The target is an HNH endonuclease, or possibly one domain of it: MQTFLPYRSFVYSARVLDRQRLGKQRVETMQIMTALVEGTGWIHHPVTKMWRGYENSLMSYQYAICGEWVRRGYVDNVCLDKTLALFQSLPRNRRQPQDPHWLGKKKVHSSHRRNLLRKDPEWYGQFNWPEAPSTEPDYFYPQPLEI

The starting design is a 68-residue minibinder: MKYEEILKKLEENPELQAEYAFYYFLAFFEYLDAGDTEGAREVLERVKKSGVASEEDLKRYERYLKSR

This is the structural model for those sequences.
């Protein structure tokens, strides 16, 4: 379970994902929104916690992920629309635009590049990223803001 | 609506439109939630002018308009 962000840009992050990860990312992002909105499923996962309070930005991420899937010629019948329905069920004060406090931090995006290089060195090696592949899962999870 | 201010900013800074195209989608739904189909249609025209939405995304907008 992850939201792959090798870059600050959601659009550019989507464009570099391999086909399998891009396809799965649509489903996993919908599952993260389900946990945030309905309080079921992956509610305790670190990725769910890092997006809490940023549901608007997560919806923007899903828009970019599903948009890239369609741009590649595939069909998205379900994931974007279901994620949107979950998001729209929130009160308006939880739907306001707000970038995550961690978005753009090198530690976040570099950890995702290292892990993508570990998962598929042939595919991700083509992007000339400076990181060495990680030897184990070592994603950086930013601390959530205190409520 | 806070989205109107954001959309004006995106239109003044076209290099940001692709990255933040989702705000058009949200503004569109804000109008639909208010029952303002004319306002929603005007946002859709702004989306078309921006050139950032795929044909599939434009079909999705039209589908939501028709469900009204």

The structures and binding outcomes described here all come from computation, and none has been measured.

The binder rests mainly on its second and fourth helices. On helix 2, F22, F25 and F29 cover a largely nonpolar helical patch that includes target M59, Y63 and L84, while helix 4 reaches target V70, L80 and D81. Helix 1 meets a target loop at P97. Each round alters the parent sequence, the best binder so far.

Round 1 tries Y20->W on helix 2, where the tyrosine only grazes target R8. The change is predicted to be severely damaging, and no reliable bound arrangement emerges. So marginal a contact does not explain the loss.

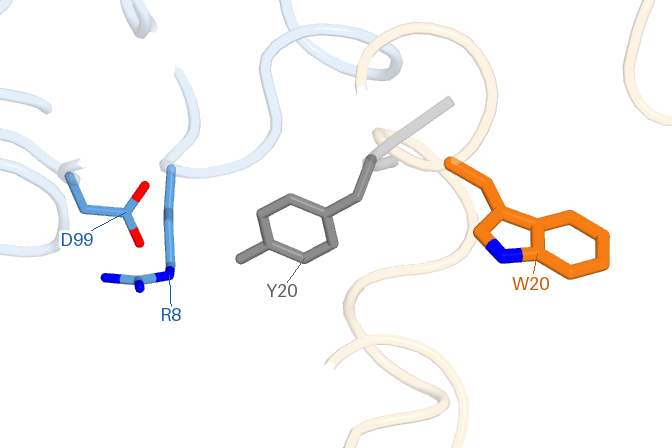
Y20->W overlaid on the parent's pose near target R8 and D99, with the old side chain gray, the new one orange and target residues blue. Each close-up shows one of several predicted models, with close polar atoms joined by dashes; the text goes by what most predictions agree on, which may be fewer bonds.

Round 2 combines I6->T + R60->H. Binder I6, on helix 1, brushes target P97, while R60, on helix 4, lies against target L80, hydrogen-bonds to the D76 backbone and forms a salt bridge with D81. The modelled interaction gets much weaker, leaving the binder's placement uncertain. A short, mostly neutral histidine probably cannot replace arginine's contacts, though either change could be responsible.

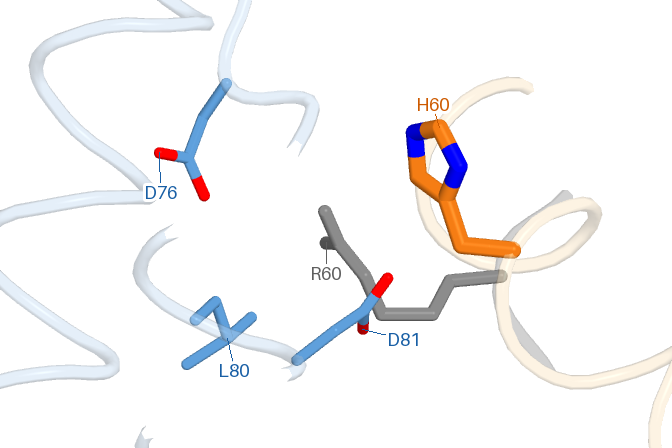
R60->H overlaid on the parent's pose, with target D76, L80 and D81.

In round 3, D33->R + R60->Q replaces that same arginine along with a helix 2 aspartate that pairs with target R95. Together they are predicted to destabilize the complex greatly, and no dependable structure results. Plausibly, binder R33 repels target R95 while glutamine lacks the charge to pair with target D81.

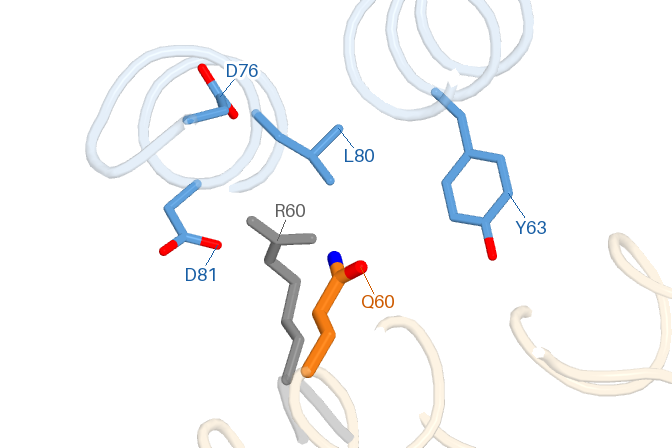
R60->Q overlaid on the parent's pose, with target Y63, D76, L80 and D81.

Round 4 makes Y23->V, at a helix 2 tyrosine resting on target P97. This is predicted to impair binding sharply. The binder cannot be placed with confidence, perhaps because valine is too short to cover the proline and is less suited to a helix.

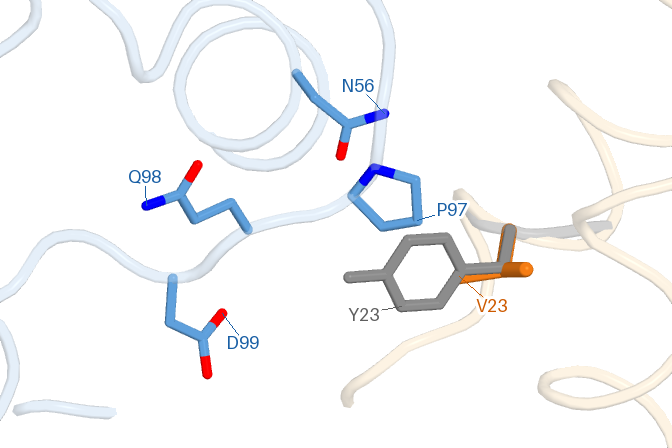
Y23->V overlaid on the parent's pose, with target N56, P97, Q98 and D99.

Round 5 tests Y20->T + R63->N. Binder Y20 skims target R8, and R63, on helix 4, forms a salt bridge with target D81. The pair is predicted to be very harmful and yields no trustworthy pose. Losing the charge pair is a reasonable explanation, but its effect cannot be separated from losing the tyrosine.

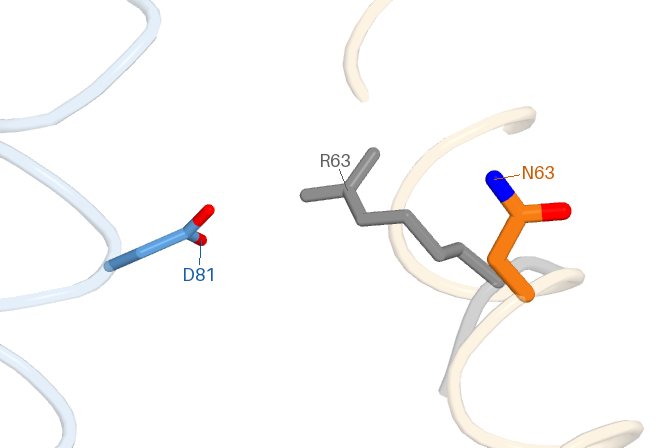
R63->N overlaid on the parent's pose, with target D81.

Round 6 turns to helix 1 with K2->L, where the lysine hardly reaches target Q96. The modelled interaction gets far weaker, with no convincing placement. The contacts offer little explanation.

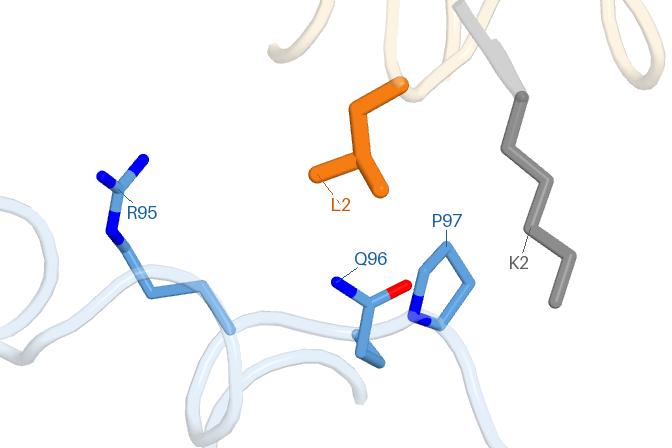
K2->L beside target R95, Q96 and P97.

Round 7 brings A18->E + F29->L, both on helix 2. The alanine lightly touches target V11, and the phenylalanine lies on target L84 and Q88. The combination is predicted to improve binding and becomes the parent sequence. Binder E18 now presses against target V11 and pairs with R15, while binder L29 keeps the contact with target L84. The new salt bridge may outweigh the loss of links from binder D33 to target R95 and binder D57 to target Y63, although neither change is tested alone.

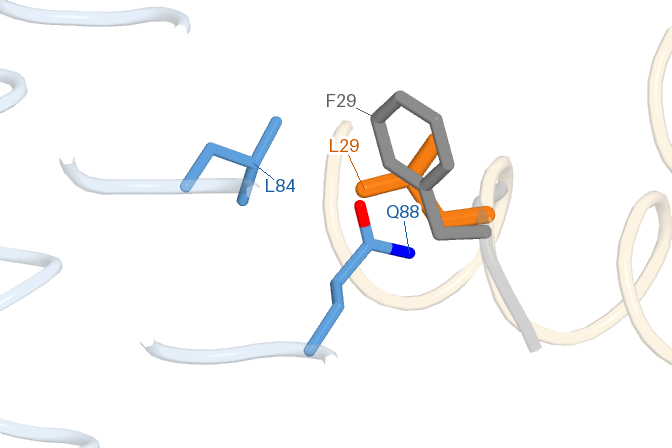
F29->L beside target L84 and Q88.

In round 8, Y23->R replaces the ring lying on target P97. The change is predicted to be damaging. Arginine hydrogen-bonds to target S60 and pairs with D99, but the proline packing goes, as does binder R60's salt bridge to target D81. Taken with the valine result, this suggests that a broad ring suits the spot better than extra polar bonds do.

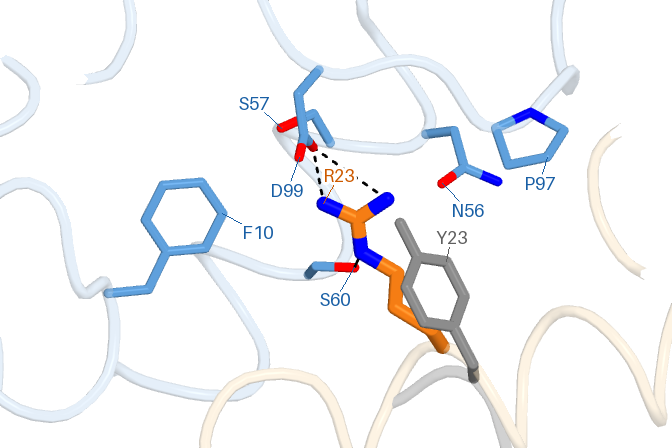
Y23->R among target N56, S60, P97 and D99.

Round 9 introduces E56->F on helix 4, where the glutamate leans on target V70. This is predicted to stabilize the complex, so it is carried forward. Phenylalanine spans target V70 and L80, likely a better match for two nonpolar residues than a carboxylate. Elsewhere, binder D57 regains its bond to target Y63, and binder L29 slips off target L84.

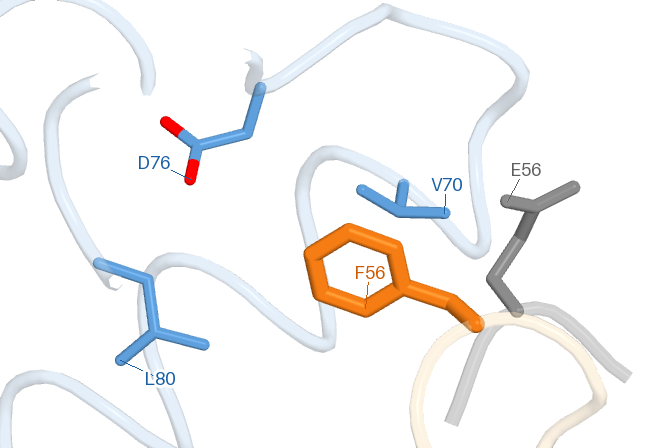
E56->F with target V70, D76 and L80.

Round 10 pairs L16->S + Y64->S. Binder L16, on helix 2, has no consistent target partner, while Y64, on helix 4, currently hydrogen-bonds to target Q88. The result is predicted to be highly damaging, and the binding geometry is unresolved. Serine may fall short of the target at position 64, or undermine the binder's own packing at position 16.

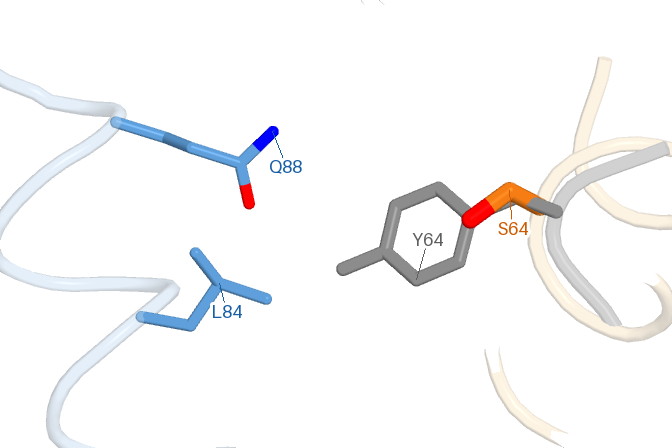
Y64->S overlaid on the parent's pose, with target L84 and Q88.

Round 11 applies E19->D + L26->Y on helix 2. The glutamate hydrogen-bonds to target S9 and the backbone of F10 and V11, and the leucine grazes target N56 and F87. The modelled interaction gets weaker. Yet aspartate keeps those bonds, and tyrosine lies against target F87 and bonds to R95. The cost may fall on helix 4, where binder F56 leaves target L80 and binder R60 loses its salt bridge to target D81. Which change causes this is unclear.

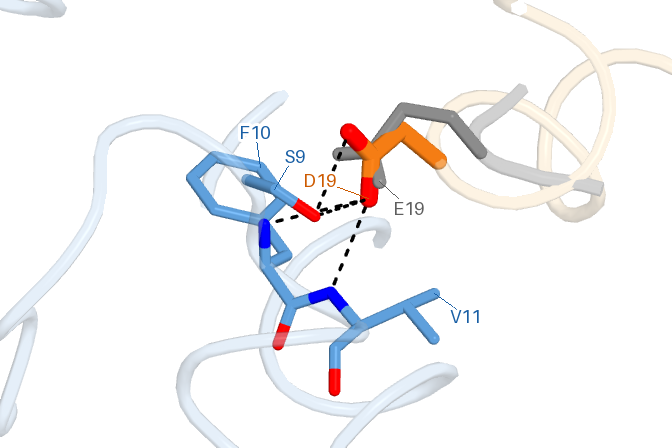
E19->D with target S9, F10 and V11.

In round 12, Y3->A shortens a helix 1 residue that sits on target P97. It is predicted to impair binding. Alanine makes no lasting contact, and although binder M1 moves onto the proline, it apparently cannot stand in for the tyrosine.

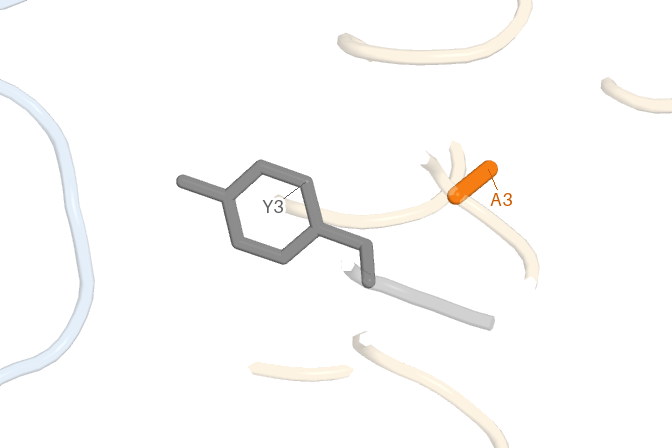
Y3->A with the old binder overlaid on the new pose, and no target residue near enough to draw.

Round 13 tries Y20->N, with the tyrosine now just brushing target D99. The change is predicted to be strongly harmful. Asparagine finds no steady partner, and contacts shift widely: binder Y3 leaves target P97 and binder F56 leaves target L80, though a few others form. Since tryptophan also fares badly here, tyrosine's particular shape may help hold the binder in its proper conformation.

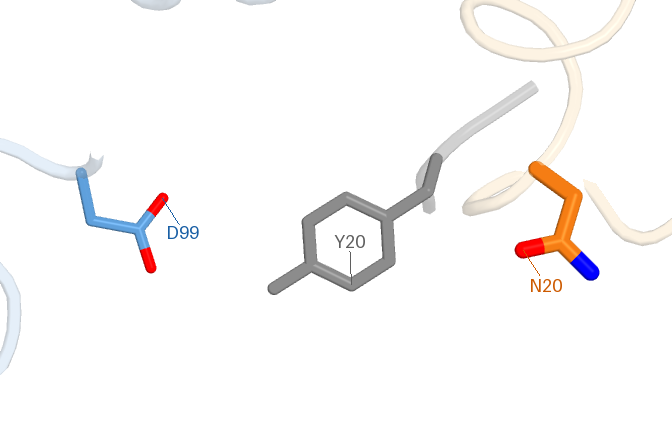
Y20->N near target D99.

Round 14 makes L26->Q, at the leucine that only skims target N56 and F87. This is predicted to be advantageous and joins the parent sequence. Glutamine lies against target F87 and hydrogen-bonds to N56 and the R95 backbone. Binder A21 and F25 gain packing on target Y63, and binder F22 on target F87, so helix 2 may be seated more snugly.

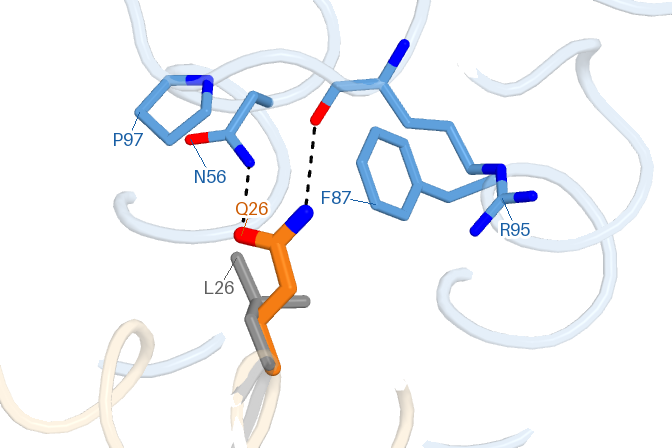
L26->Q among target N56, F87, R95 and P97.

Round 15 follows with Q26->M, replacing the amide that bonds to target N56 and R95 beside F87. The modelled interaction gets stronger, and methionine is kept. It makes only faint contact with target L84 and F87, and some neighboring packing is lost, so the contacts explain little. One possibility is that it frees target N56 for binder Y3, which regains a hydrogen bond there.

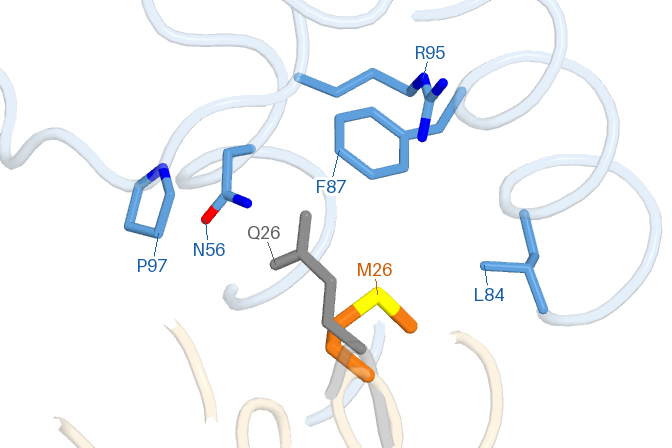
Q26->M among target N56, L84, F87, R95 and P97.

Round 16 tests Y3->W, where the tyrosine now both covers target P97 and bonds to N56. The swap is predicted to destabilize the complex. Tryptophan preserves the proline contact but not the hydrogen bond. Alongside the alanine result, this suggests that tyrosine's ring and hydroxyl both contribute.

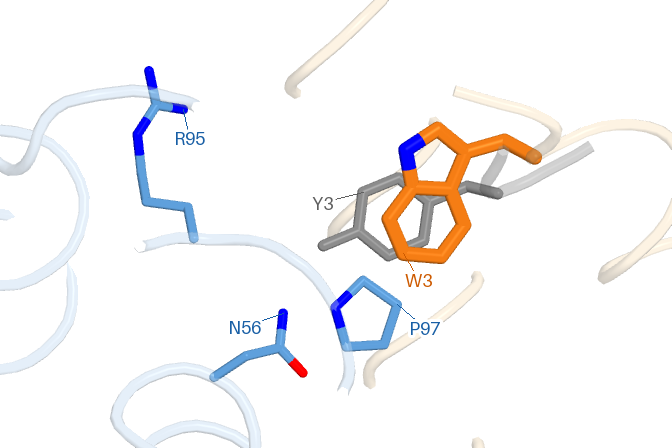
Y3->W with target N56, R95 and P97.

The best design overall comes from round 15. It carries A18->E + L26->M + F29->L + E56->F and is predicted to bind far better than the starting design, with a confidently modelled interface.

Its sequence is: MKYEEILKKLEENPELQEEYAFYYFMAFLEYLDAGDTEGAREVLERVKKSGVASEFDLKRYERYLKSR

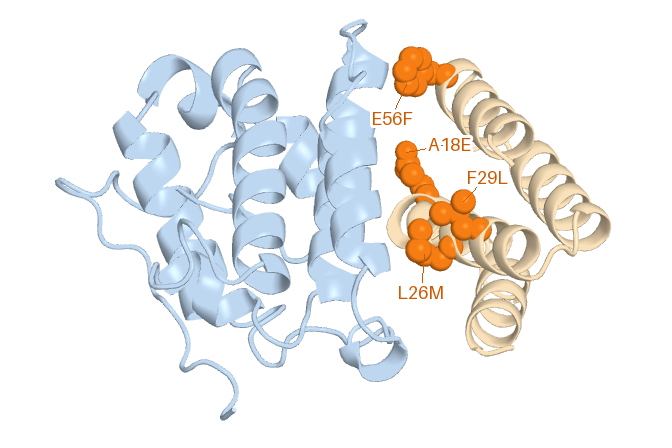
The final complex, with the target pale blue, the binder pale orange and side chains that differ from the start as orange spheres.

Against this target, the predictions favor a nonpolar center with polar anchors around it. Binder F22 and F25 cover target M59, Y63 and L84, and an aromatic F56 suits target V70. Flexible methionine fares best of the residues tried at binder position 26, and leucine serves at 29 when accompanied by E18. At one edge, acidic binder E18 meets target R15, and binder E19 holds the target's S9 to V11 stretch. On helix 4, the predictions favor long, basic R60 and R63, together with Y64, around target L80, D81 and L84. They also favor binder tyrosines at 3 and 23 against target P97.

The changes to avoid are replacing those tyrosines and, judging from paired changes, shortening binder residues 60, 63 or 64. Light contact does not make a position free to change, either: every variant that replaces binder K2 or Y20 is predicted to bind much more weakly.